How does a protein grip a surface where greasy side chains lie among acids and bases? It has to cover the nonpolar patches while leaving the charges next to water or a suitable partner. That was the problem posed by a site of helices and strands on a YciI family protein from Maritalea.

The target sequence was: MKNFFVDLEYVVPLKEAEKHFDAHMEFVETGYEKGYFVTTGPKVPRTGGVIFAKAEDRAEFEAFCATDPFVIEGVAKITITEFIARRVIDDAGGTFARPK

The binder, a nanobody, started as: QVQLQESGGGVVGPGGSLRLACAFSGRAANARLLAWFRQTPGEERDFVAAITNEDGKTSYGDFVEGRFTITRDNAKNTVNLQMNFLKPEDTADYYCAAIEFSSDGQFYIYWGQGTQVTVSS

The predicted pose of the binder on its target:
């Protein structure tokens, strides 16, 4: 089980990105349904969004992220960072994948 | 610098087979993933299959259900999708994609032009 941080950055004005929000939200719901997404939300200020995720297979997760309508339509760019949850608070103990 | 061109689409009856090919050149040879997606009019693109550059590991969308096989032929610079037991719901435009990371981890996707697959009863 691997942990990922996804940094999503709009590369168009917010009004243009908003044309794709409904489809993007379906992608987000699918990410929760498949068990990938831990938490998702807009940045402050709202220049994009963030996703914290877990998956067994990095390539599978990358291919799933490529289905995001924001990525497909070119209205956002994403950066996918894999990380090791070396330390986690007790109340979030099952939230992130722990090192073996 | 990245070029992707699909071929092999066509019309087939239910239960039939097709083999799609994607010729790639330039930086696509070193992309992290080569993949196939599909799209019906008015809908979002769906993930079909991917193969990693580093170790040839494959991944498939749930709807594939073991019917499709992605392979890479480095001698011909192609990525192929063997599609068996085709169903009417497999009717779509099929797109090849190259998925690359920059050194800072930024994710890039490059698309081919697509090839039409029609499964008609």
């Amino acid at each position: 089980m691997k942990n990922f941080f996804v940094d999503l950055e709009y590369v168009v004005p917010l009004k243009e990105a908003e044309k794709h929000f409904d489809a993007h939200m379906e992608f987000v719901e699918t990410g929760y349904e498949k068990g990938y997404f831990v938490t998702t939300g807009p940045k402050v200020p709202r220049t994009g969004g963030v996703i914290f995720a877990k998956a067994e297979d990095r390539a599978e997760f990358e291919a799933f992220c490529a289905t995001d309508p924001f990525v497909i339509e070119g209205v956002a760019k994403i950066t996918i960072t894999e990380f090791i949850a070396r330390r986690v608070i007790d109340d979030a103990g099952g939230t992130f994948a722990r090192p073996k | 610098q990245v070029q992707l061109q699909e071929s092999g689409g066509g019309v087939v009856g239910p239960g039939g087979s097709l083999r799609l090919a994607c010729a790639f050149s330039g930086r696509a040879a070193n992309a992290r993933l080569l993949a196939w997606f599909r799209q019906t009019p008015g809908e979002e693109r769906d993930f079909v299959a991917a193969i990693t550059n580093e170790d040839g590991k494959t991944s498939y969308g749930d709807f594939v259900e073991g019917r499709f096989t992605i392979t890479r032929d480095n001698a011909k610079n192609t990525v192929n999708l063997q599609m068996n037991f085709l169903k009417p719901e497999d009717t779509a435009d099929y797109y090849c994609a190259a998925i690359e990371f920059s050194s800072d981890g930024q994710f890039y996707i490059y698309w081919g032009q697509g090839t039409q697959v029609t499964v008609s009863s």

Every structure and every shift in binding came from computation, and none was checked by experiment. Residues were numbered sequentially along each chain, with no antibody scheme, and all mutations were in the nanobody.

When G105N was introduced into the starting sequence in the first round, predicted binding improved. With glycine at this CDR3 position, the nanobody had no reliable placement. With asparagine it had one, and N105 grazed the target's strand at I78, T79 and I80. Such light contact explained little, though replacing a flexible glycine may have steadied the loop. This became the parent sequence.

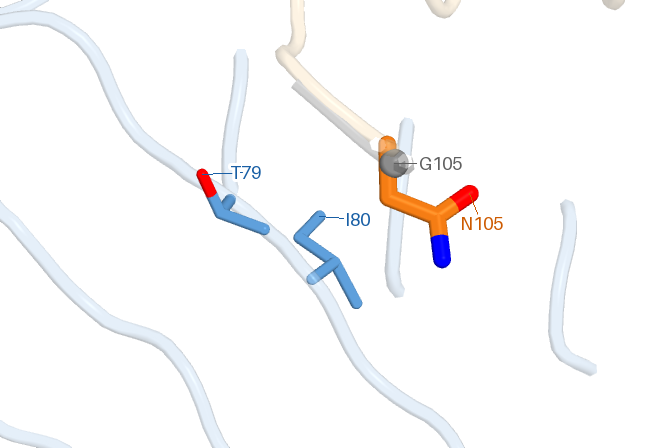
G105N beside target T79 and I80, with the old side chain gray, the new one orange and target residues blue. Dashes in these pictures mark polar contacts in a single prediction; the discussion ignores those that don't recur across predictions.

Against the parent sequence, L33R/I99V/I109M lost heavily on predicted affinity. L33 in CDR1 had rested on target E62, while in CDR3, I99 had brushed target A66 and I109 had lain against target V71. The variant could not be placed with confidence. Disturbing these nonpolar side chains probably mattered, but no single mutation could be blamed.

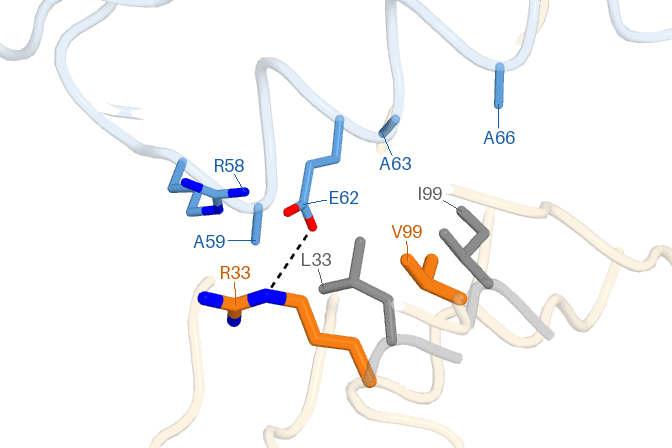
L33R and I99V with target R58, A59, E62, A63 and A66.

For S59H, in CDR2, the computed verdict was neutral. Serine had no lasting partner, whereas histidine reached target A59, and binder N105 gained a hydrogen bond to the backbone of target I80. The extra contact brought no clear benefit, so the parent sequence stayed.

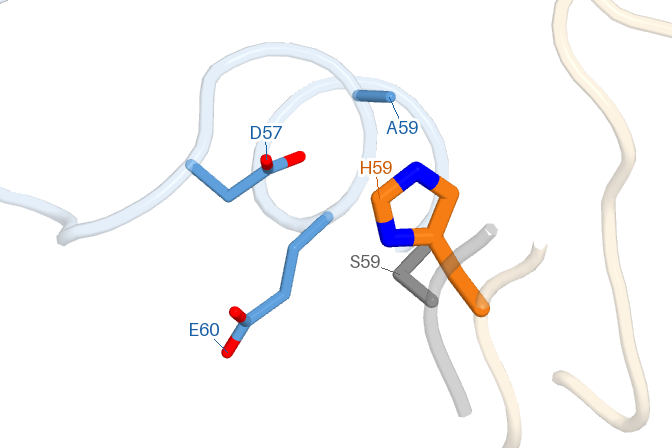
S59H near target D57, A59 and E60.

The affinity of F101H/N105M/Q106L was estimated to be lower than that of the parent sequence. In CDR3, F101 had leaned on target E62 and I80, Q106 on target K77, and N105 had skimmed the strand. Afterward the model found no dependable pose. The loop's polar and nonpolar pattern had been rearranged, perhaps at the expense of its fit.

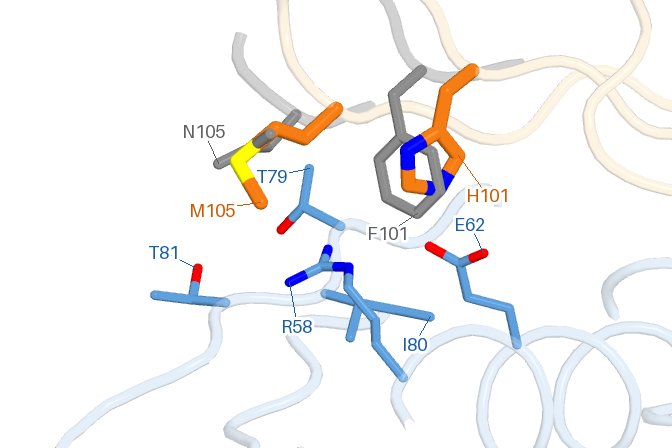
F101H and N105M with target R58, E62, T79, I80 and T81.

Carrying F101I/F107L, the binder was expected to attach more firmly. I101 kept the contact with target E62 but let go of I80. L107 gave up target E62 and I80, yet held A66 and I78 and retained its backbone hydrogen bond to I78. Binder N105 now settled against target I80, bonding backbone to backbone. Trimming both rings plausibly let CDR3 lie closer along the strand, and the pair was carried forward.

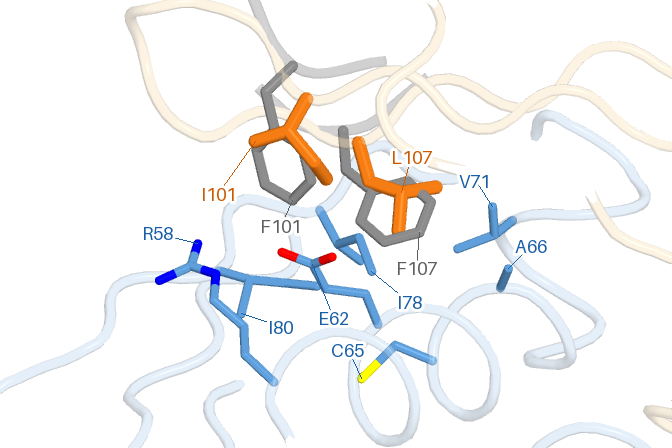
F101I and F107L among target R58, E62, C65, A66, V71, I78 and I80.

From T52V/S59G, no effect on affinity was predicted. In CDR2, valine firmed up threonine's faint contact with target A59, while glycine surrendered serine's faint contact with target E60. Small effects may have cancelled, and neither mutation was kept.

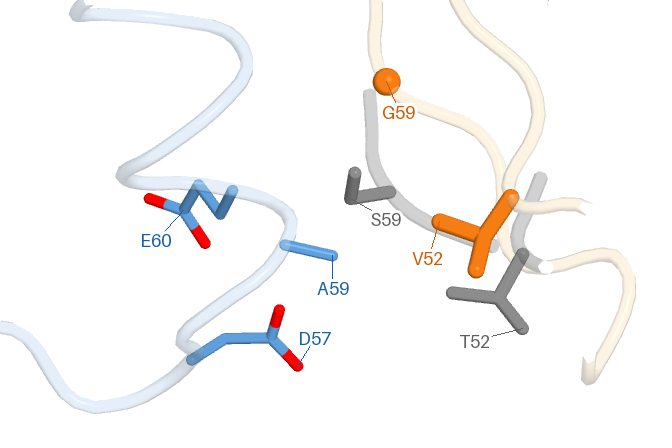
T52V and S59G near target D57, A59 and E60.

When R32D was introduced, modelled binding was essentially unchanged, despite the charge reversal in CDR1. Arginine had formed a salt bridge with target E62 but also sat near the like charge of target R58. Aspartate only grazed E62. Attraction and repulsion may have roughly balanced, leaving the bridge worth little. Arginine stayed.

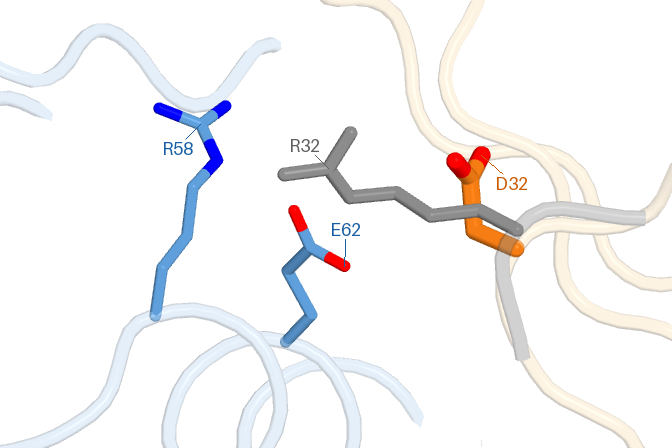
R32D beside target R58 and E62.

Against the parent sequence, R32Y/N105F lost by a wide margin in predicted affinity. R32 had paired with target E62, and N105 had nestled against target I80; with aromatic rings at both positions, no credible pose remained. Since position 32 had tolerated aspartate, crowding at 105 was the likelier cause, though tyrosine was never tested alone.

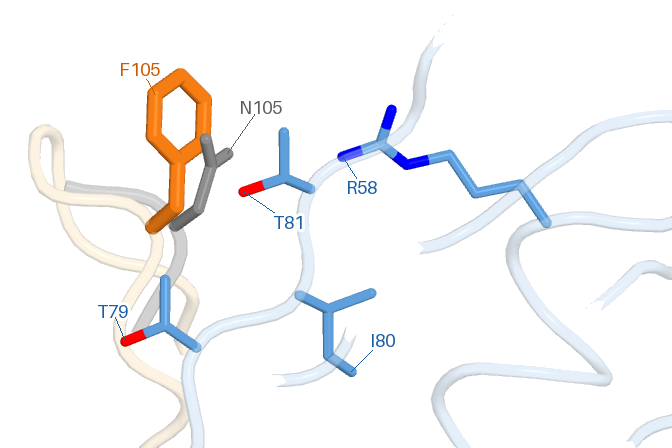
N105F with target R58, T79, I80 and T81.

For L33A/I109L, the computed verdict was strongly favorable. I109 had only skimmed target A66 and V71, whereas leucine sat against both and reached I72. Alanine at 33 dropped leucine's contact with target A59 and just brushed A63. Elsewhere, binder E44 moved from target P69 to H20 and E73, and binder D62 lost a salt bridge to target K34. A smaller residue at 33 and a differently branched one at 109 may together have reseated the nanobody on the nonpolar patch. This became the parent sequence.

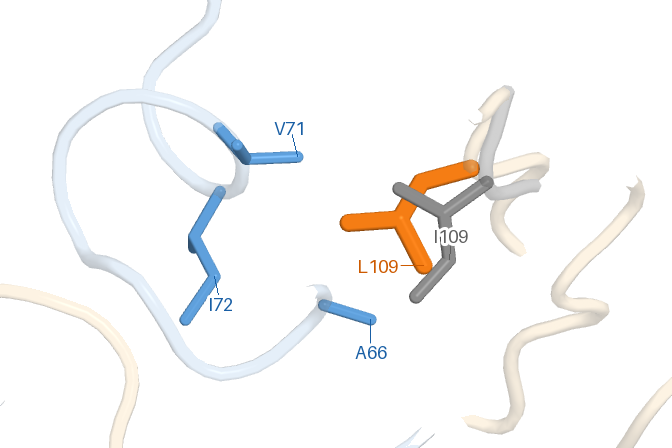
I109L against target A66, V71 and I72.

The affinity of A29L/E100T/Q106E was estimated to be close to that of the parent sequence. Positions 29 and 100 had no persistent target contact before or after. Glutamate at 106 kept glutamine's contact with target K77 and added T79, but formed no salt bridge with the lysine. The set was dropped.

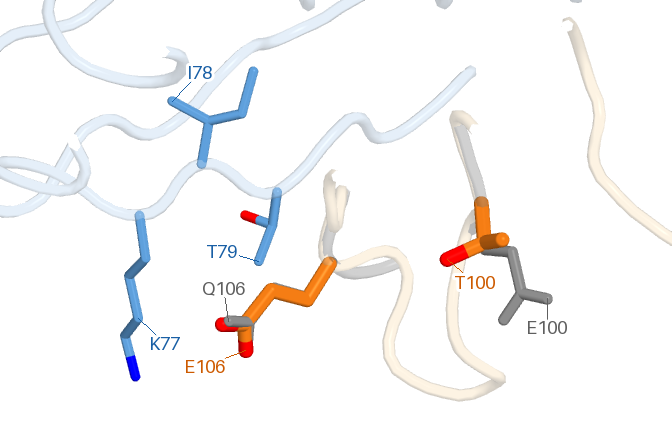
E100T and Q106E with target K77, I78 and T79.

Carrying D104S/Q106E, the binder was expected to hold about as firmly as before. Aspartate and serine at 104 each lightly touched target T79, and E106 again lay on target K77 and T79. Moving a negative charge along CDR3 apparently mattered little, and the parent sequence stood.

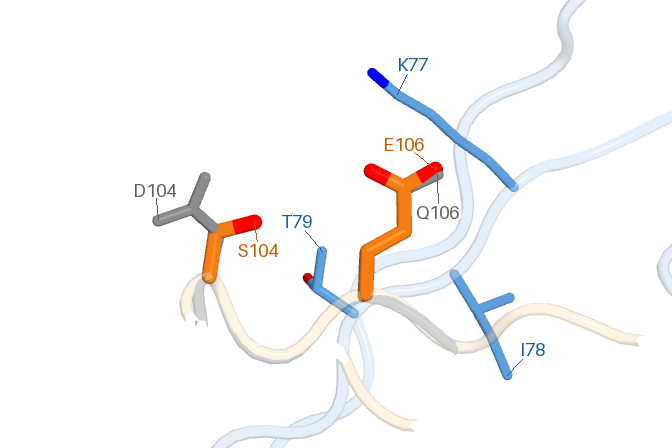
D104S and Q106E by target K77, I78 and T79.

The predicted effect of S102D/Q106E on affinity was detrimental. Neither serine nor aspartate at 102 engaged the target, and position 106 stayed on target K77. Binder E44, however, came near the like charge of target E73. Adding two acids to an already acidic loop may have been costly, but the local contacts did not explain the loss.

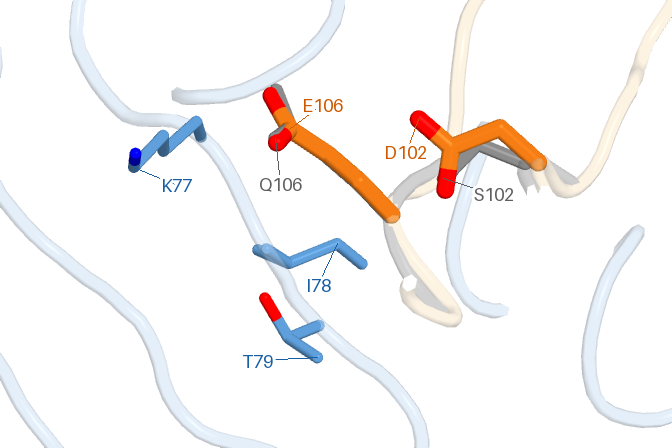
S102D and Q106E with target K77, I78 and T79.

When D104S was introduced alone, predicted binding hardly moved. Either residue merely grazed target T79, suggesting that this charge was dispensable. Aspartate was retained.

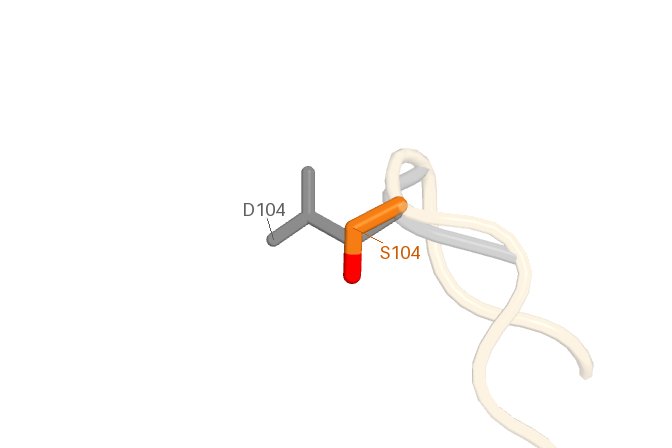
D104S, with no target residue close enough to be drawn.

Against the parent sequence, L34M/Q106E tied on computed affinity and was set aside. Position 34 in CDR1 stayed clear of the target, and E106 once more added target T79 to K77. An acid beside that lysine still showed no advantage.

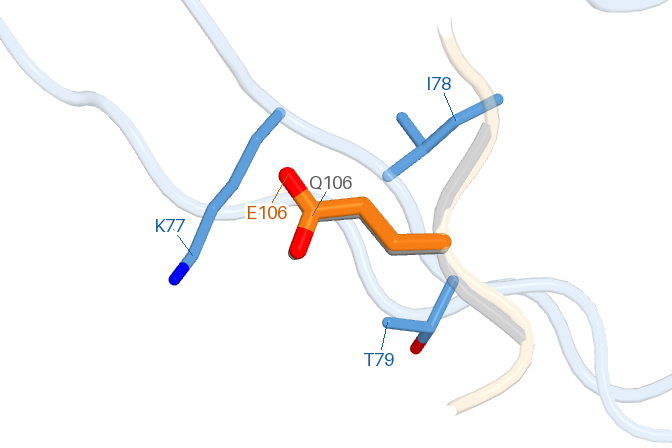
Q106E beside target K77, I78 and T79.

For A50G/L107V/L109M, the modelled verdict was unfavorable. Glycine in CDR2 lost alanine's light touch on target A63. Valine at 107 kept the strand contacts and backbone bond but no longer reached target C65 and A66. Methionine at 109 lost target I72 and only brushed A66 and V71. All three thinned the nonpolar contact, a plausible shared cause.

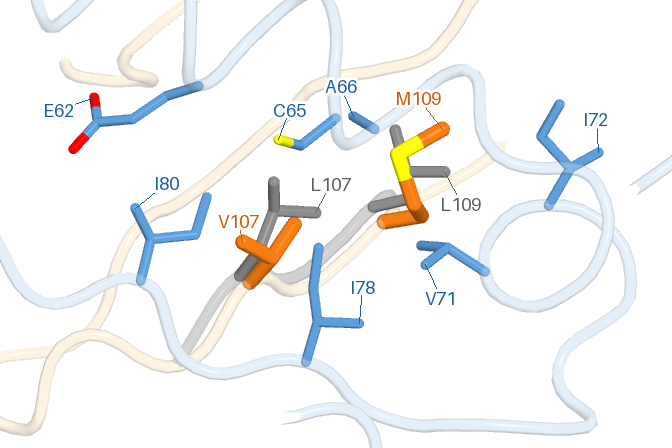
L107V and L109M among target E62, C65, A66, V71, I72, I78 and I80.

The affinity of T58K/I101R was estimated to fall below that of the parent sequence. Lysine in CDR2 lost threonine's slight contact with target E60. Where I101 had simply rested on target E62, arginine formed a salt bridge, but it also pressed against positively charged target R58, and binder N105 lost its packing against target I80. Those costs may have outweighed the bridge.

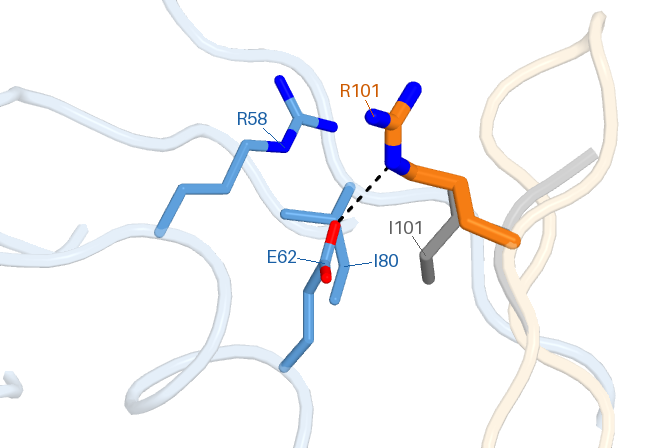
I101R with target R58, E62 and I80.

Carrying D55S/E100T/S102D, the binder was predicted to attach more firmly. D55 in CDR2 had sat near target D57, acid against acid, and serine left just a light, uncharged touch. Positions 100 and 102 remained out of steady contact. Relief of repulsion was the natural reading, although no variant isolated D55S. All three mutations were kept.

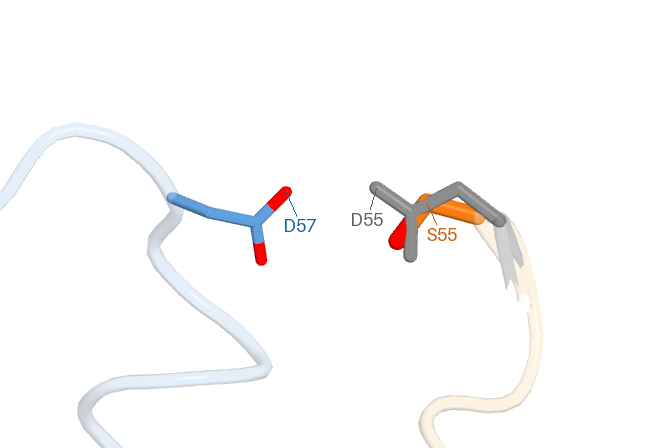
D55S next to target D57.

That last variant was the best overall, with a confidently modelled interface and far better predicted binding than the start. It combined L33A/D55S/E100T/F101I/S102D/G105N/F107L/I109L.

Its sequence was: QVQLQESGGGVVGPGGSLRLACAFSGRAANARALAWFRQTPGEERDFVAAITNESGKTSYGDFVEGRFTITRDNAKNTVNLQMNFLKPEDTADYYCAAITIDSDNQLYLYWGQGTQVTVSS

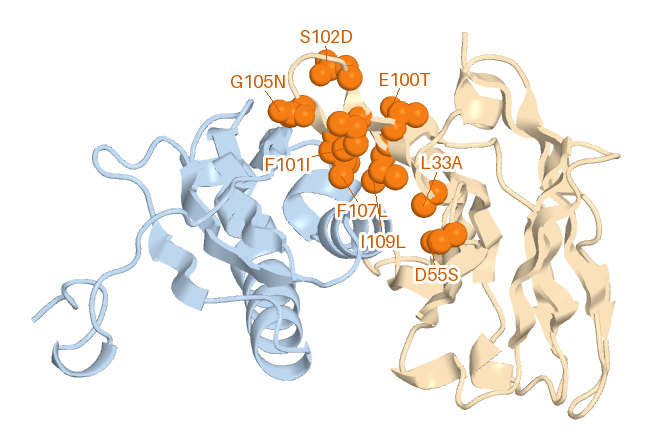
The final complex, with the target pale blue, the binder pale orange and side chains that differ from the start as orange spheres.

So what did this target want? The predictions favored a CDR3 that paired its backbone with target I78 and I80, using asparagine at binder position 105 and leucine at 107. They favored aliphatic side chains against the helices: binder I99 on target A63 and A66, I101 on target E62, and L109 on target A66, V71 and I72. The nanobody's framework completed the cover, with F37, R45 and W111 around target I72 and F47 on target T67. At the edges, the preferred designs had a small residue at 33 and a neutral one at 55, while binder K57 paired with target D57.

The things to avoid, inferred mostly from combined mutations, were bulky nonpolar residues at 105, a shorter side chain at 107, methionine at 109, and like charges facing target D57 or, from position 101, target R58. Neither an added contact nor an added salt bridge was enough to ensure better predicted binding.